Nanobody edits against a gammaproteobacterial cytoplasmic protein

The binder, a nanobody, covers a surface made mostly of β-strands on a cytoplasmic protein from Gammaproteobacteria. Tyrosine, isoleucine and valine side chains form a hydrophobic patch there, bordered by an acidic loop.

Target sequence: MSWTLEDLQALIDSRRGWEVDSVDSGTLIINNSEDSLIAYLTVSEQQIVVESILFPEQNVHDVDALNREILQTHKLIPLTNIGVNRVDEVNYYVAYGALSSQAKDKSIIIEIATLFRNAETFIDMYNHHLAY

Starting binder: QVQLVESGGGLVQPGGSLRLSCAASGFLISLVEVGWYRQAPGKQRELVARFDRRRRTNYADSVKGRFTISGDNAKNTVYLQMNSLKPEDTAVYYCNAAVIVSLRNSETTDYWGQGTQVTVSS

Modelled complex:
Amino acid sequence: MSWTLEDLQALIDSRRGWEVDSVDSGTLIINNSEDSLIAYLTVSEQQIVVESILFPEQNVHDVDALNREILQTHKLIPLTNIGVNRVDEVNYYVAYGALSSQAKDKSIIIEIATLFRNAETFIDMYNHHLAY
Amino acid sequence: QVQLVESGGGLVQPGGSLRLSCAASGFLISLVEVGWYRQAPGKQRELVARFDRRRRTNYADSVKGRFTISGDNAKNTVYLQMNSLKPEDTAVYYCNAAVIVSLRNSETTDYWGQGTQVTVSS
């Protein structure tokens, strides 16, 4: 059975420490109140994708050096990957995970929880590339 | 749930100062365009001061040199320091943020606070 956004919202709303809102674009915004972290969840016929913003590209001292290190190391962190999204002319580094749209509810909860933890891990791992 | 809550408004004499605060929840102020608008009775809402996503500031000409926008990322709060206040600064001041609501669709939505009244009179 493929998940609908409404069923995912109900599932996620049942967990302590997370608040979820839906937006008209078909996205769930998941707020982790304990850590002030935010995730964006979308679902299509094929997959559920959950994403969290790490930092904007303008905070990166040497983009080429960071990108090489990310490609070599992000796969060492289980269940979460790194990509780049552009919003309003700004590039953001994004931690994300993807599951089958037919994934079990337990796997979806684990993926979201792991994303929140791994987003912090990635920020720490790559902090030496960031300029303040 | 996205919220913006303004505080710090009030009645002040011409030449006085006020500091407005905008406490944000449901998003990080460091990752959004965020700032201050104002609306006087019978007038359209106008920009006062704003951070863009690259953290550059933009001020209305009428407030340059008198008002300063700043942020405290740890408190997730944006401030407007208003000095040398004039009667024409009398307005309801609103906090606004263009919050990312979809990474996939590159989509933002404007959120507004309820506003805080600033009155500058003798």

Numbering is sequential along each chain and follows no antibody scheme. The structures and every shift in binding are computed predictions, with no measurement to confirm them. Each mutant is made from the working design, the best so far, and compared with it.

1. With glycine in place of Leu28 in CDR1 and asparagine in place of Arg53 in CDR2, the mutant is predicted to bind less tightly than the working design. Leu28 grazes target Ser36 and Ile38, while Arg53 forms a salt bridge with target Asp88, rests against Val90 and hydrogen-bonds through its backbone to Gln58. The mutant cannot be placed reliably, but losing a positive charge beside the acidic loop is a plausible cost. Neither edit is kept.

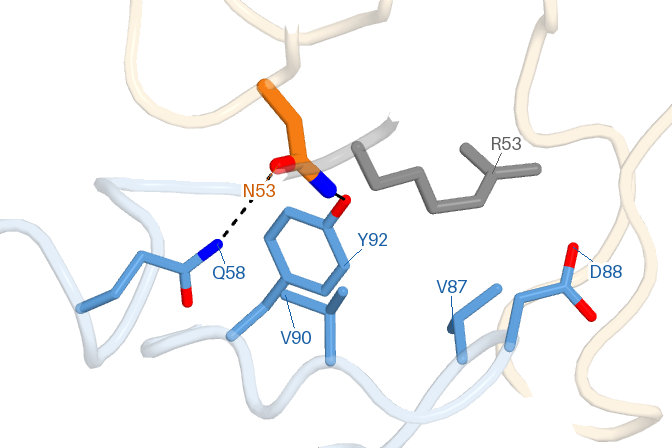
Asparagine in place of Arg53 near target Gln58, Asp88 and Val90, with the old side chain gray, the new one orange and target residues blue. The close-ups each come from a single predicted structure, whose polar contacts are dashed; the discussion ignores those that don't recur across predictions.

2. Tyrosine in place of Arg54 with asparagine in place of Arg56, both in CDR2, is predicted to preserve affinity. Arg54 contacts target Val90 and hydrogen-bonds to the Glu89 backbone, whereas tyrosine only brushes Gln58 and Glu89. Binder position 56 has no lasting contact either way. A new hydrogen bond from binder Arg53 to the target Asp88 backbone may offset the loss. The working design stands.

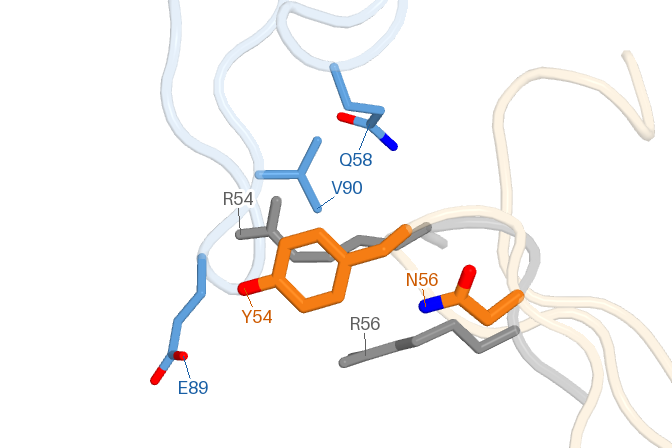
Tyrosine in place of Arg54 and asparagine in place of Arg56, with target Gln58, Glu89 and Val90.

3. For this binder, phenylalanine in place of Leu31 with serine in place of Val32, both in CDR1, helps predicted binding. Leu31 lies against target Ile53 and makes a backbone hydrogen bond to Tyr92. Phenylalanine lacks that bond but packs against both residues, suggesting that an aromatic ring covers this patch better. Binder position 32 makes no stable contact before or after, though its share cannot be separated. Both edits are carried forward.

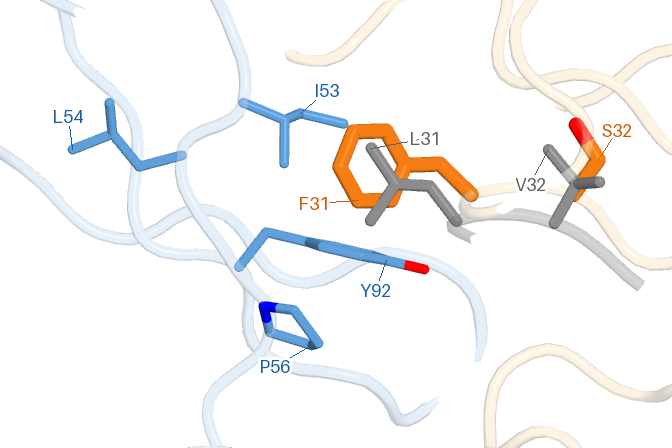
Phenylalanine in place of Leu31 and serine in place of Val32, with target Ile53 and Tyr92.

4. With leucine in place of Phe31 and valine in place of Ile100 in CDR3, modelled recognition of the target is far poorer than in the working design. Leucine still touches target Ile53, and valine keeps the contacts with Tyr40 and Val87, but both smaller side chains lose Tyr92. Uncovering that ring probably costs more than binder Arg53 recovers by settling against target Val90. Both edits are dropped.

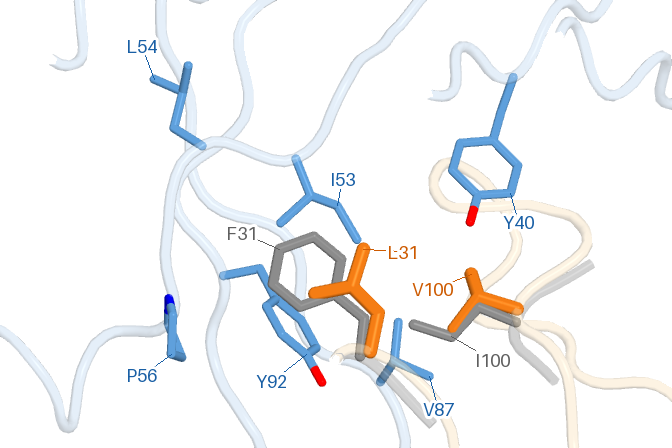
Valine in place of Ile100 and leucine in place of Phe31, with target Tyr40, Ile53, Val87 and Tyr92.

5. The CDR3 mutant with serine in place of Val101 and isoleucine in place of Leu103 is expected to bind about as tightly as the working design. Serine retains valine's contact with target Val23. Isoleucine fills the same site as leucine, among target Tyr40, Glu51, Ile53, Asn85 and Val94, without the backbone hydrogen bond to Asn85. Binder Phe31 gains target Phe55, and binder Arg104 gains Val49 and a salt bridge to Glu51, with no net benefit. Neither edit is kept.

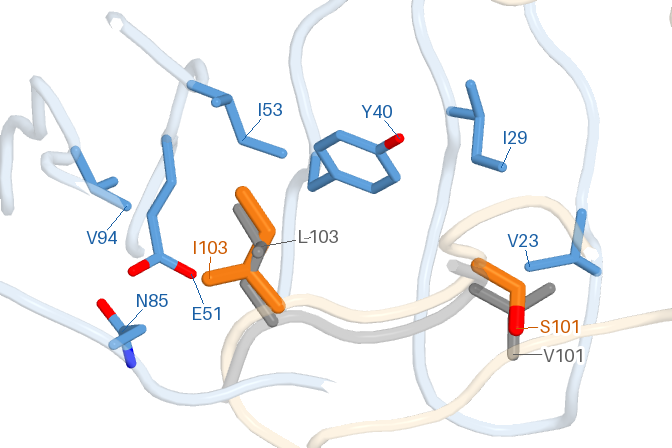
Isoleucine in place of Leu103 and serine in place of Val101, with target Val23, Tyr40, Ile53 and Asn85.

6. Arginine in place of Asn105 with alanine in place of Ser106, both in CDR3, is predicted to leave affinity about level. Arginine reaches the backbone of target Ser25 with a hydrogen bond, where asparagine has no regular partner. Alanine trades serine's hydrogen bond to the target Arg86 backbone for contact with Val87. Elsewhere, binder Phe31 meets target Phe55, but binder Arg54 nears the like-charged Arg86. Gains and losses appear to cancel, and the working design stands.

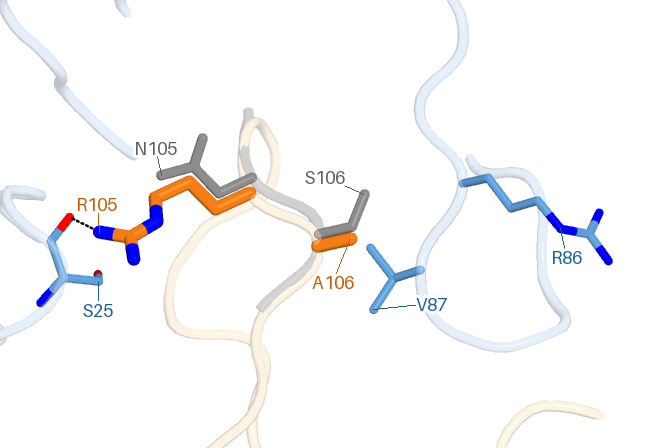
Alanine in place of Ser106 and arginine in place of Asn105, with target Ser25, Arg86 and Val87.

7. Glutamine in place of Leu103 with tyrosine in place of Glu107, both in CDR3, greatly hinders predicted binding. Glu107 has no persistent contact, whereas Leu103 sits against target Tyr40, Ile53, Val94 and their neighbours. The mutant's position on the target is uncertain, but a polar amide would likely be costly to bury at that site. Both edits are dropped.

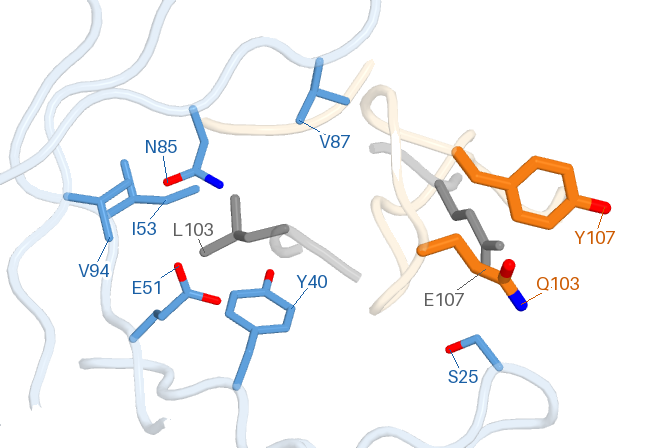
Glutamine in place of Leu103 and tyrosine in place of Glu107, laid onto the earlier pose near target Ser25, Tyr40 and Ile53.

8. With glutamate in place of Ser30 in CDR1 and arginine in place of Glu107, computed recognition improves over the working design. Binder position 30 stays without a stable contact. At 107, an unengaged glutamate gives way to an arginine that lightly touches target Asp24. The charge reversal may suit this acidic neighbour, but so faint a contact does not fully explain the gain. Both edits are carried forward.

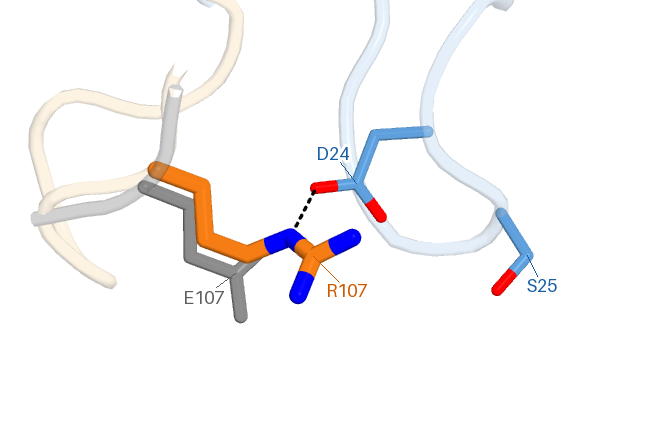
Arginine in place of Glu107, with target Asp24 and Ser25.

9. The CDR3 mutant with glycine in place of Arg104 and glutamate in place of Arg107 is predicted to bind less tightly. Arg104 skims target Thr42, Gln47, Val49, Glu51 and Asn85, while glycine brushes only Glu51 and Asn85. Glutamate exchanges the light touch on target Asp24 for a hydrogen bond to Ser25. Removing positive charge near acidic residues may outweigh that bond, and glycine may also loosen the loop. Neither edit is kept.

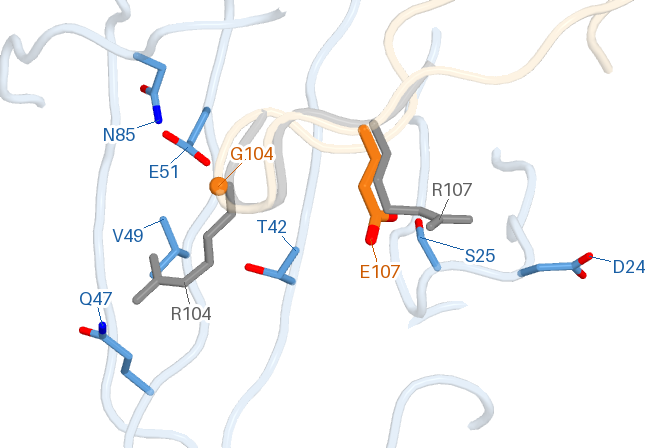
Glycine in place of Arg104 and glutamate in place of Arg107, with target Asp24, Ser25, Val49 and Glu51.

10. Leucine in place of Phe27 with serine in place of Leu28, both in CDR1, is predicted to reduce affinity sharply. In the working design, Leu28 rests on target Ile38 and Phe27 just reaches it. No dependable complex emerges for the mutant. Serine may give up the hydrophobic contact, and losing the phenylalanine ring could alter the loop's shape. The working design stands.

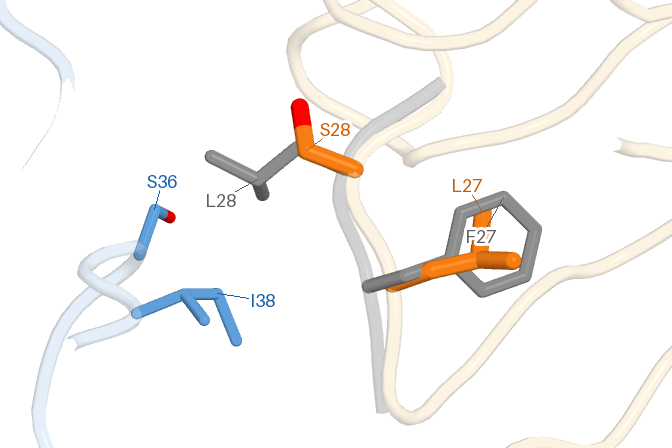
Serine in place of Leu28 and leucine in place of Phe27, laid onto the earlier pose near target Ser36 and Ile38.

11. For this binder, methionine in place of Leu28 with proline in place of Leu103 is modelled as binding-neutral. Methionine touches target Ile38 more lightly than leucine. Proline, which has no backbone NH, loses the hydrogen bond to target Asn85 but still fits against Tyr40, Glu51, Ile53 and Asn85. Binder Ile100 loses target Tyr40 and gains Ile53, and binder Arg104 adds a backbone hydrogen bond to Glu51. Nonpolar packing at 103 seems to matter more than its hydrogen bond. Neither edit is kept.

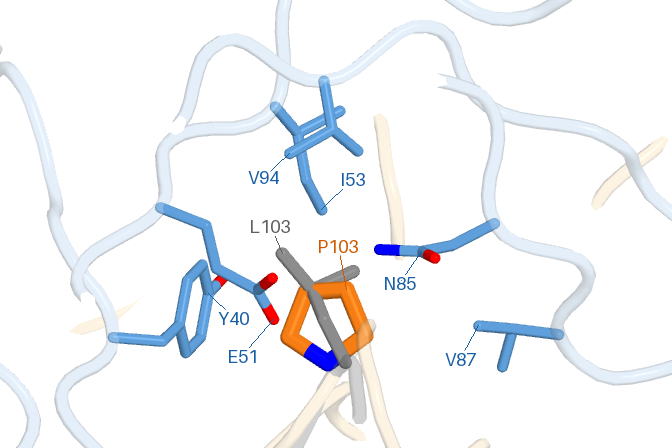
Proline in place of Leu103, with target Tyr40, Glu51, Ile53 and Asn85.

12. With tryptophan in place of Ile100 and valine in place of Ser106, predicted recognition is much poorer. Ile100 nestles among target Tyr40, Val87 and Tyr92, and Ser106 hydrogen-bonds to the target Arg86 backbone. The mutant's contacts are unresolved, but tryptophan may be too bulky for the space, and valine has no hydroxyl to supply that bond. Both edits are dropped.

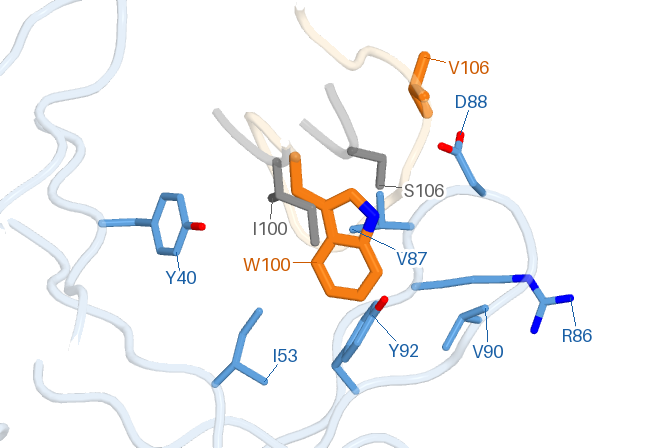
Tryptophan in place of Ile100 and valine in place of Ser106, laid onto the earlier pose near target Tyr40, Arg86, Val87 and Tyr92.

13. The mutant with lysine in place of Arg54 and asparagine in place of Ala98 in CDR3 is predicted to bind more tightly than the working design. Lysine gives up arginine's hydrogen bond to the target Glu89 backbone and lies along Glu89 and Val90, keeping a positive charge by the acidic loop. Asparagine grazes target Asp88, where alanine has no settled contact. Either could improve the fit to this loop, and both are carried forward.

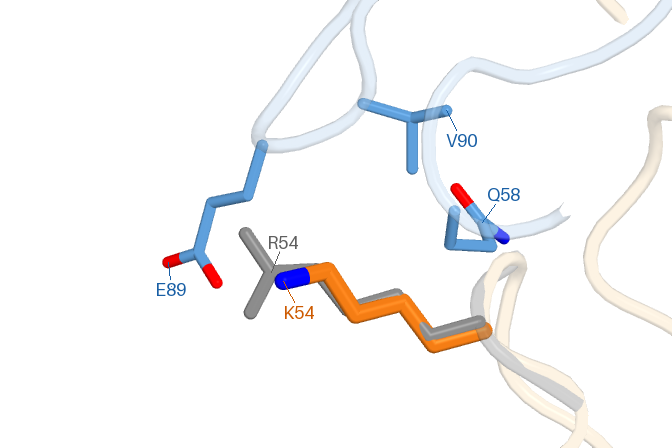
Lysine in place of Arg54, with target Gln58, Glu89 and Val90.

14. Glycine in place of Ile100 with lysine in place of Arg104 is predicted to reduce affinity greatly. Ile100 spans target Tyr40, Val87 and Tyr92, while Arg104 now meets target Val49 and forms a salt bridge with Glu51. The mutant has no trustworthy placement. Since lysine keeps the charge, removal of the isoleucine side chain is the likelier cause, though it is not isolated. The working design stands.

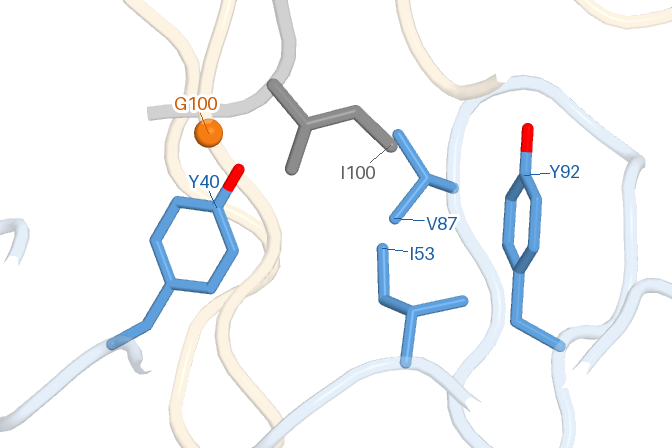
Glycine in place of Ile100, with target Tyr40, Val87 and Tyr92.

15. Phenylalanine in place of Val101 with arginine in place of Leu103 severely hinders computed binding. Val101 contacts target Val23 and Ile29 and makes a backbone hydrogen bond to Ser25, while Leu103 occupies its site by Tyr40, Ile53 and Val94. The new arrangement cannot be modelled with confidence. Phenylalanine may crowd its neighbours, and arginine would bring charge into a largely nonpolar site, even with target Glu51 nearby. Both edits are dropped.

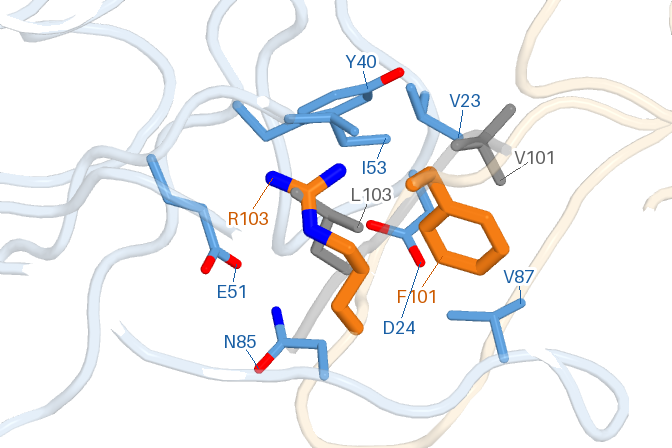
Arginine in place of Leu103 and phenylalanine in place of Val101, with target Val23, Tyr40, Glu51 and Ile53.

The best design overall is mutant 13, which differs from the start by Glu30, Phe31, Ser32, Lys54, Asn98 and Arg107. It is predicted to bind far better than the starting binder, and its interface is modelled with confidence.

Final binder: QVQLVESGGGLVQPGGSLRLSCAASGFLIEFSEVGWYRQAPGKQRELVARFDRKRRTNYADSVKGRFTISGDNAKNTVYLQMNSLKPEDTAVYYCNANVIVSLRNSRTTDYWGQGTQVTVSS

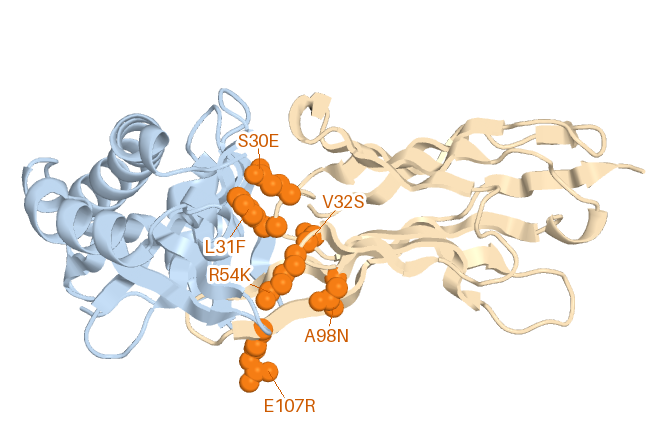
The whole final complex, with the target pale blue, the binder pale orange and side chains that differ from the start as orange spheres.

The predictions favor a binder that covers the target's hydrophobic strands with well-fitted nonpolar side chains. Binder Ile100 and Phe31 share target Tyr92, and a nonpolar residue at 103 sits by target Tyr40 and Ile53, with isoleucine and proline tolerated in place of leucine. Leucine or methionine at binder 28 reaches target Ile38. Around this core, the predictions favor positive charge facing acidic residues: binder Arg53 at target Asp88, Lys54 at Glu89, Arg104 at Glu51, and Arg107 near Asp24 and Ser25. They disfavor shrinking or greatly enlarging Ile100, polar or charged residues at 103, glycine or serine at 28, and stripping positive charge from 53, 104 and 107. Because every mutant pairs two edits, these single-position preferences remain inferences.